Mutations in a minibinder against PqqD

The target was the pyrroloquinoline quinone biosynthesis peptide chaperone PqqD from Bacillaceae.

Target sequence: MEHILANCYPKLAAKARLKFDKVREKHLLLLPEKVVVLNETAASILILCDGSQTVTGLVERMRNSLKESTEDEADALPDLKTMEEDISDFLQEMVDLGWVVVDYHDKKK

Starting binder sequence: SPPEFDESTLAGRRRKAEREVEALLARDGDEEEIEAVYAKYPGVELDPEKDPRSRAKGALAEFFERVFGK

Predicted complex (target, then binder):
């Protein structure tokens, strides 16, 4: 069992596809044997899980994006620590299900 | 695995539908084309399984629900 760490690089599992179904207005995770609905929060997190950024970087990127897209509601956005906890909890569930893998890149040079 | 999809089974129909949806999305297929795939494979659950573990939770999710309605 892998634990999500702030400095690991989460990546959507190779067997999974993240798609938006415009007809039903739903975010979908396509797996080999089923389709899973994601809420908007889950989809927003997973779209950033491309293996190129740490959990900390993902949290900051999402926070900045939400501040820009929800200017009238920005004061209601949870603080950074709360976002990190919620995102980490969700990613831990995704790792436990095998829908996200953590990539730690080989040694930094 | 079989070289073709076995449409007599749910798993075979699902795999074929998944492949068609992926091909449509790869070429920017429109809503009507995607709807046709769903109609072509009745009984396939391309419309989602509700798994509570696939839903993000907490104050962040409450913010999304309040601001975006979902």
């Amino acid at each position: 069992m892998e634990h999500i760490l702030a400095n690991c690089y989460p990546k959507l599992a190779a067997k999974a596809r993240l798609k938006f179904d415009k007809v039903r207005e739903k975010h979908l995770l396509l797996l080999p044997e089923k389709v899973v609905v994601l809420n908007e929060t889950a989809a927003s997190i997973l779209i950033l899980c491309d293996g190129s950024q740490t959990v900390t970087g993902l949290v900051e990127r999402m926070r900045n994006s939400l501040k820009e897209s929800t200017e009238d509601e920005a004061d209601a956005l949870p603080d950074l620590k709360t976002m990190e906890e919620d995102i980490s909890d969700f990613l831990q569930e995704m790792v436990d299900l095998g829908w996200v893998v953590v990539d730690y890149h080989d040694k930094k040079k | 695995s079989p070289p073709e999809f076995d449409e007599s089974t749910l798993a075979g129909r699902r795999r074929k539908a998944e492949r068609e949806v992926e091909a449509l999305l790869a070429r920017d297929g429109d809503e009507e084309e995607i709807e046709a795939v769903y109609a072509k494979y009745p009984g396939v659950e391309l419309d989602p399984e509700k798994d509570p573990r696939s839903r993000a939770k907490g104050a962040l999710a409450e913010f999304f629900e309040r601001v975006f309605g979902k």

Every structure and binding outcome described here was predicted by computation rather than measured.

The first mutant, R53A, left predicted affinity about where it was. The binder's loop residue Arg53 had rested against target Leu97, whereas alanine only grazed that residue and nearby Phe90, Glu93 and Met94. The long side chain appeared dispensable, and the starting design remained the incumbent.

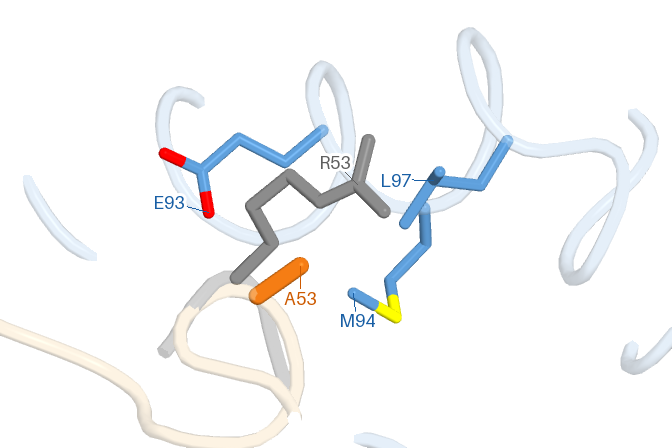
R53A beside target Glu93, Met94 and Leu97, with the old side chain in gray, the new one in orange and target residues in blue. In every panel, a dashed line is a polar contact in that particular model; a bond that most other predictions lack is treated as absent in the text.

G58M was disfavored by the calculation. Gly58, in the loop before the binder's third helix, had just brushed target Asp86. The mutant could not be placed reliably, so crowding or the loss of a backbone shape suited to glycine remained only possible explanations.

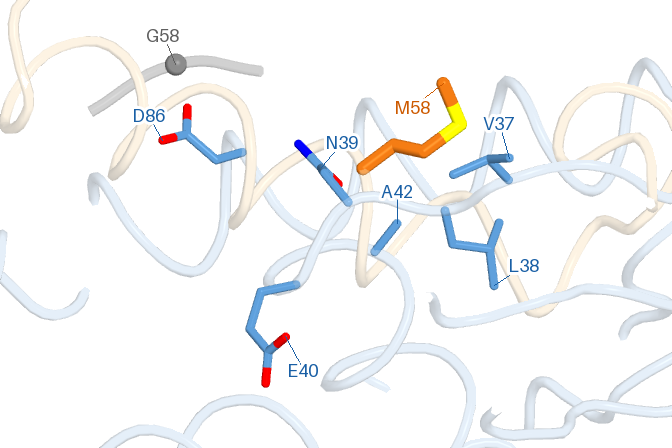
G58M laid onto the incumbent's pose, near target Asn39, Ala42 and Asp86.

Predicted affinity was lower for L46I/L60F/A61E. In the incumbent, Leu46 had touched target Val35, Leu60 had sat among target Thr41, Met83, Asp86 and Ile87, and Ala61 had skimmed target Asn39 and Thr41. Phenylalanine may have overfilled the Leu60 site, but no dependable complex emerged and no single mutation could be blamed.

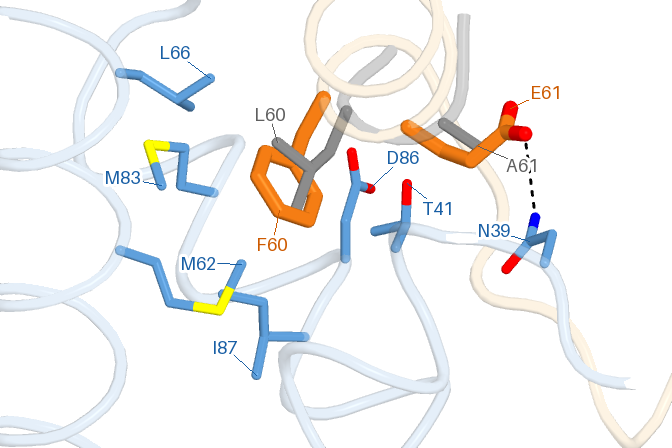
L60F and A61E with target Asn39, Thr41, Met83, Asp86 and Ile87.

R14N came out neutral in the calculation. Neither residue at this first-helix position kept a steady hold on the target. Contacts shifted elsewhere, with binder Val21 reaching target Val35 and binder Glu49 losing its salt bridge to target Lys34, to no net effect.

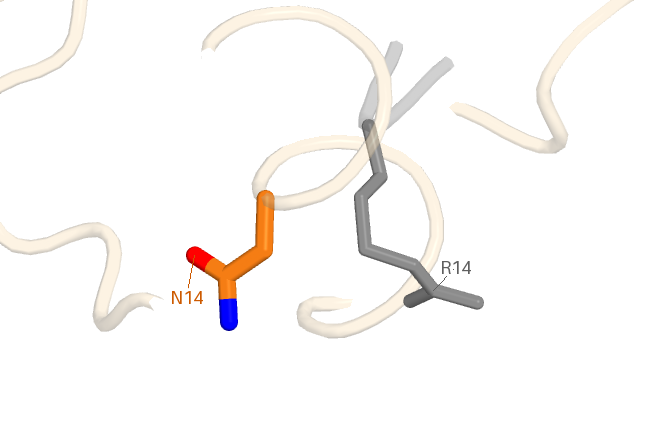
R14N, with the old binder laid onto the new pose and no target residue close enough to draw.

With R55W, predicted affinity was essentially unchanged. The loop arginine had leaned on target Asn39; tryptophan kept that contact, added Leu38 and hydrogen-bonded to the target backbone at Val37. The Glu49 salt bridge again disappeared, and despite some gains elsewhere the mutant was not kept.

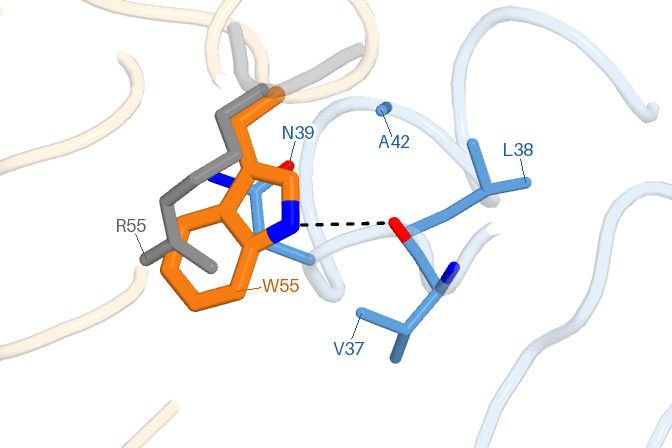
R55W beside target Val37, Leu38, Asn39 and Ala42.

L25P/E49I/A56E was expected to hurt, and it gave no trustworthy bound structure. Binder Ala56 had faced target Thr41, Ala42 and Phe90, a largely nonpolar spot where a carboxylate would probably be costly. Proline could also have disrupted the binder's first helix, and isoleucine could not reproduce Glu49's salt bridge, so the cause stayed unresolved.

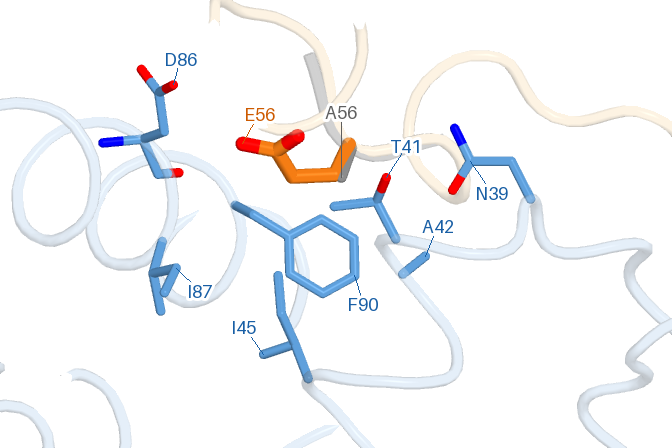
A56E among target Thr41, Ala42, Ile45, Asp86 and Phe90.

The calculation disfavored Y38N/A61S/F63S. Binder Tyr38 and Ala61 had made only glancing contacts, but Phe63, in the third helix, had spread across target Thr70, Glu73, Ala76, Leu77 and Pro78. Serine could hardly cover that surface, which made F63S the likeliest culprit, although it was not isolated and the mutant's placement was uncertain.

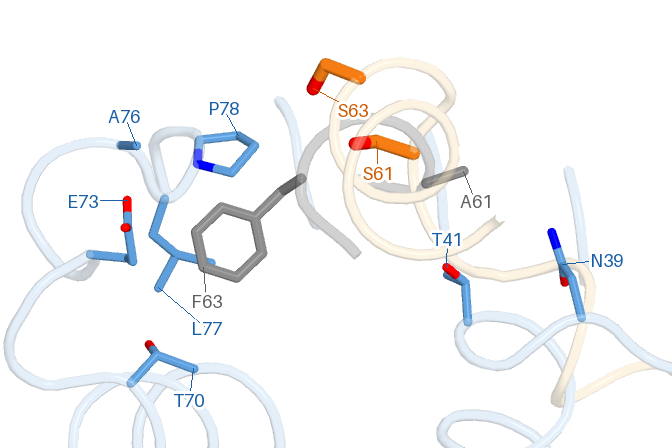
F63S and A61S laid onto the incumbent's pose, with target Thr41, Thr70, Glu73, Leu77 and Pro78.

S54Y/L60I/A61L lowered predicted affinity and left the binding mode undefined. The binder's loop residue Ser54 had hydrogen-bonded to the backbone of target Val37 and touched Trp99, an arrangement tyrosine would struggle to copy. Altered branching at binder position 60 or extra bulk at 61 could equally have unsettled the third helix against target Thr41.

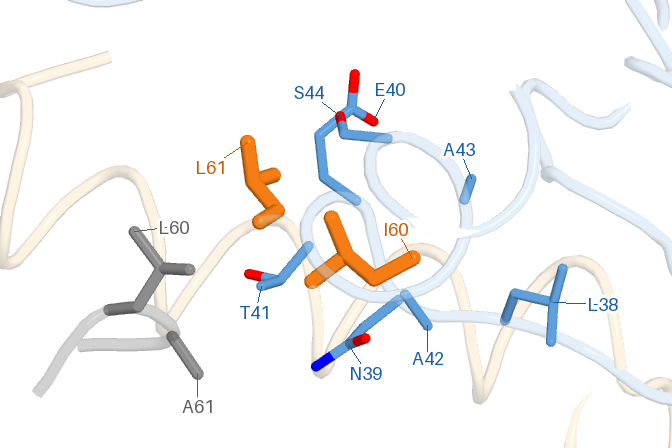
L60I and A61L laid onto the incumbent's pose, alongside target Leu38 through Ser44.

Y38M/P48Y/R53L made no appreciable difference to predicted affinity. Binder Pro48 had lain against target Val36 and Val37; tyrosine in this loop touched target Leu28 and Val37 and hydrogen-bonded to Asp21. Binder Met38 and Leu53 made no lasting contacts, so gains and losses may have cancelled. The starting design was still the incumbent.

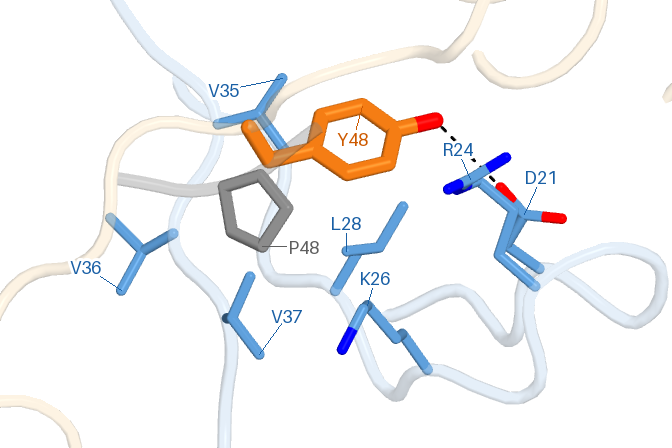
P48Y with target Asp21, Leu28, Val36 and Val37.

Predicted affinity was higher for L25I/E31V/R66M, which became the incumbent. Leu25 in the first helix had lacked a steady partner, but Ile25 met target Arg17, Leu30, Leu31 and Pro32. In the second helix, Glu31 had only grazed target Lys22, while Val31 settled against target Lys19, Leu28 and Leu30. Met66 in the third helix turned a faint touch on target Ala76 into packing with Ala76 and Glu73. The first two helices seemed to have engaged a nonpolar patch on the target's strands, though the credit belonged to the three mutations together.

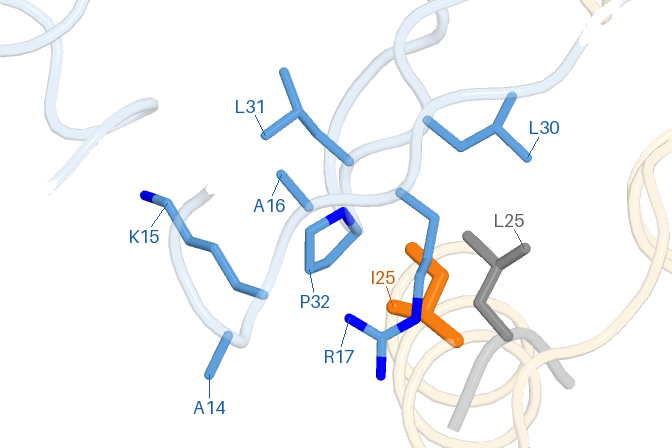
L25I, with the old binder laid onto the new pose, near target Arg17, Leu30, Leu31 and Pro32.

E18M/I25L/R55V was computed to be level with the new incumbent and was not retained. Leu25 reached the same target residues as isoleucine and added a backbone hydrogen bond to target Arg17, suggesting that either side chain could serve in this pose. Binder Met18 kept target Glu33 but lost Pro32, and Val55 touched target Asn39 as arginine had.

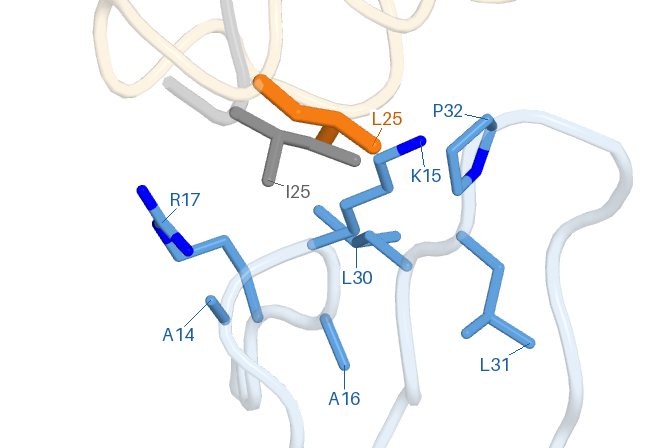
I25L beside target Arg17, Leu30, Leu31 and Pro32.

P48Y on its own was favored by the calculation and carried forward. Proline's contact with target Val37 gave way to tyrosine packing on Val35. Binder Val31 also reached Val35, and binder Tyr38 hydrogen-bonded to the backbone of target Pro32, although binder Glu32 came near the like-charged target Asp21. Better coverage of the strands plausibly explained the gain. The same tyrosine had sat differently in the neutral Y38M/P48Y/R53L mutant, so its value probably depended on the surrounding sequence.

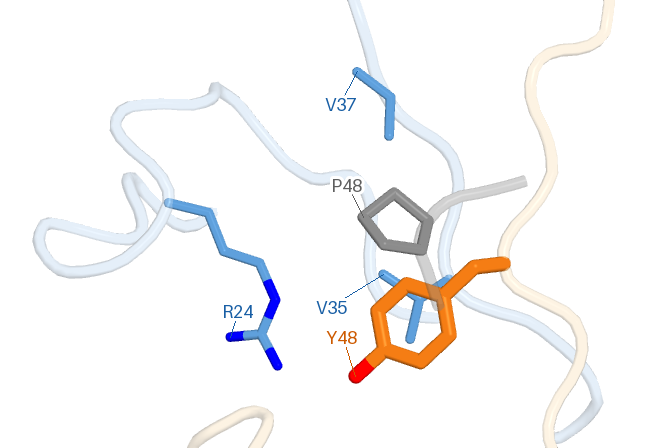
P48Y with target Arg24, Val35 and Val37.

F68H was expected neither to help nor to hurt. Near the end of the third helix, Phe68 had covered target Leu66 and Thr70, whereas histidine lay against target Glu40. This peripheral position apparently tolerated a more polar ring, but the incumbent stood.

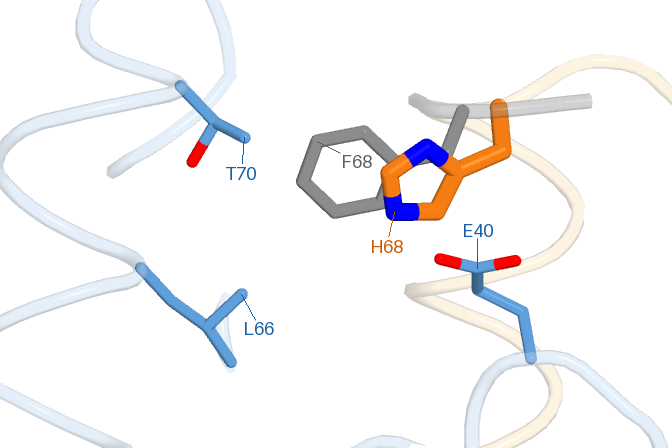
F68H with target Glu40, Leu66 and Thr70.

Predicted affinity held steady with E49V, which was not adopted. Valine replaced the salt bridge to target Lys34 with simple packing, kept the backbone hydrogen bond to target Val35 and added another to Val37. Main-chain pairing thus seemed to matter more than charge in this part of the loop.

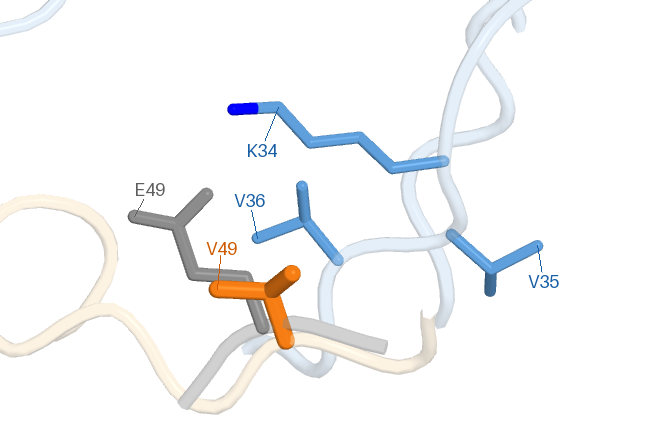
E49V alongside target Lys34, Val35 and Val36.

A56M raised predicted affinity and joined the incumbent. Methionine preserved alanine's backbone hydrogen bond to target Asn39 and its contacts with Thr41, Ala42 and Phe90, while extending the packing to target Asn39, Ile45 and Asp86. Binder Pro52 gained target Val37 and Leu38, as binder Arg53 and Arg55 gave up contacts. A flexible nonpolar chain probably filled room that alanine had left empty. Glutamate here had been part of a disfavored mutant, consistent with a pocket unsuited to charge.

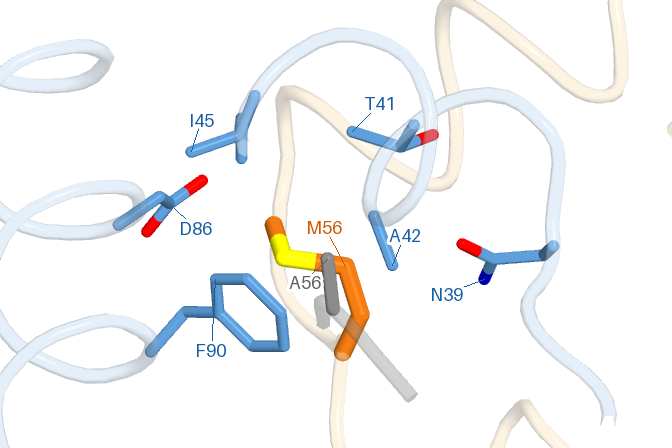
A56M among target Asn39, Thr41, Ala42, Ile45, Asp86 and Phe90.

The calculation was indifferent to K70R, so lysine stayed. At the binder's C terminus, Lys70 had packed against target Glu40 and shared a backbone hydrogen bond with it, while arginine only skimmed target Asn39 and Glu40. Those terminal contacts appeared to contribute little.

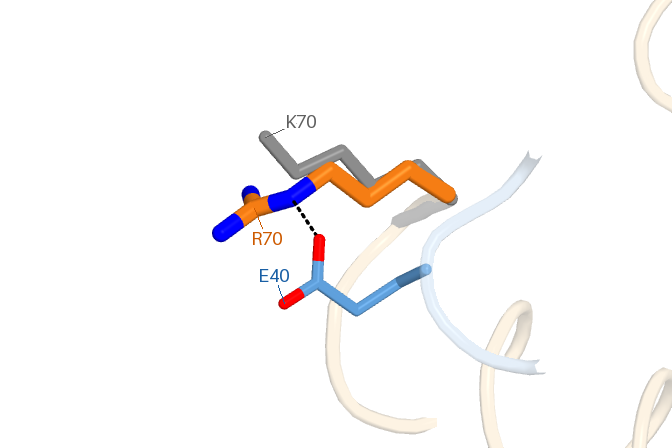
K70R beside target Glu40.

The best design overall carried L25I/E31V/P48Y/A56M/R66M. Its predicted affinity was far higher than that of the start, and its interface was modelled with confidence.

Final binder sequence: SPPEFDESTLAGRRRKAEREVEALIARDGDVEEIEAVYAKYPGVELDYEKDPRSRMKGALAEFFEMVFGK

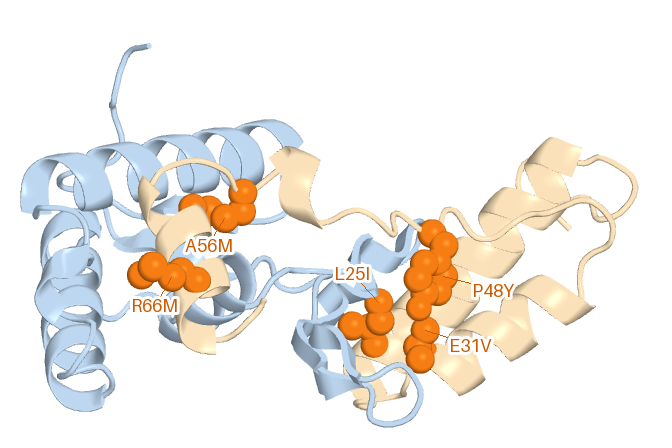
The final complex, with the target in pale blue, the binder in pale orange and side chains that differ from the start as orange spheres.

On the target's helices, the predictions favored nonpolar side chains of fitting size: methionine at binder position 56 reaching toward target Ile45 and Phe90, leucine at 60 against target Met83 and Ile87, and phenylalanines at 63 and 64 around target Leu66. Of these, only Met56 was supported by a single mutation; Leu60 and Phe63 were changed only in combination, and Phe64 was never varied.

On the target's strands, they favored aliphatic residues at binder positions 25 and 31 near target Leu28, Leu30 and Pro32, introduced together with Met66. They also favored tyrosine at 48 against target Val35, with the backbone of binder residues 47 and 49 paired along that strand. Charged side chains at binder positions 49, 53 and 55 were replaceable, and added contacts alone did not guarantee a predicted gain. The calculations argued against methionine in place of Gly58 and, less certainly because the mutations came in groups, against a charge at 56, a reshaped Leu60, a small polar residue at 63, bulk at 54 or 61, and proline at 25.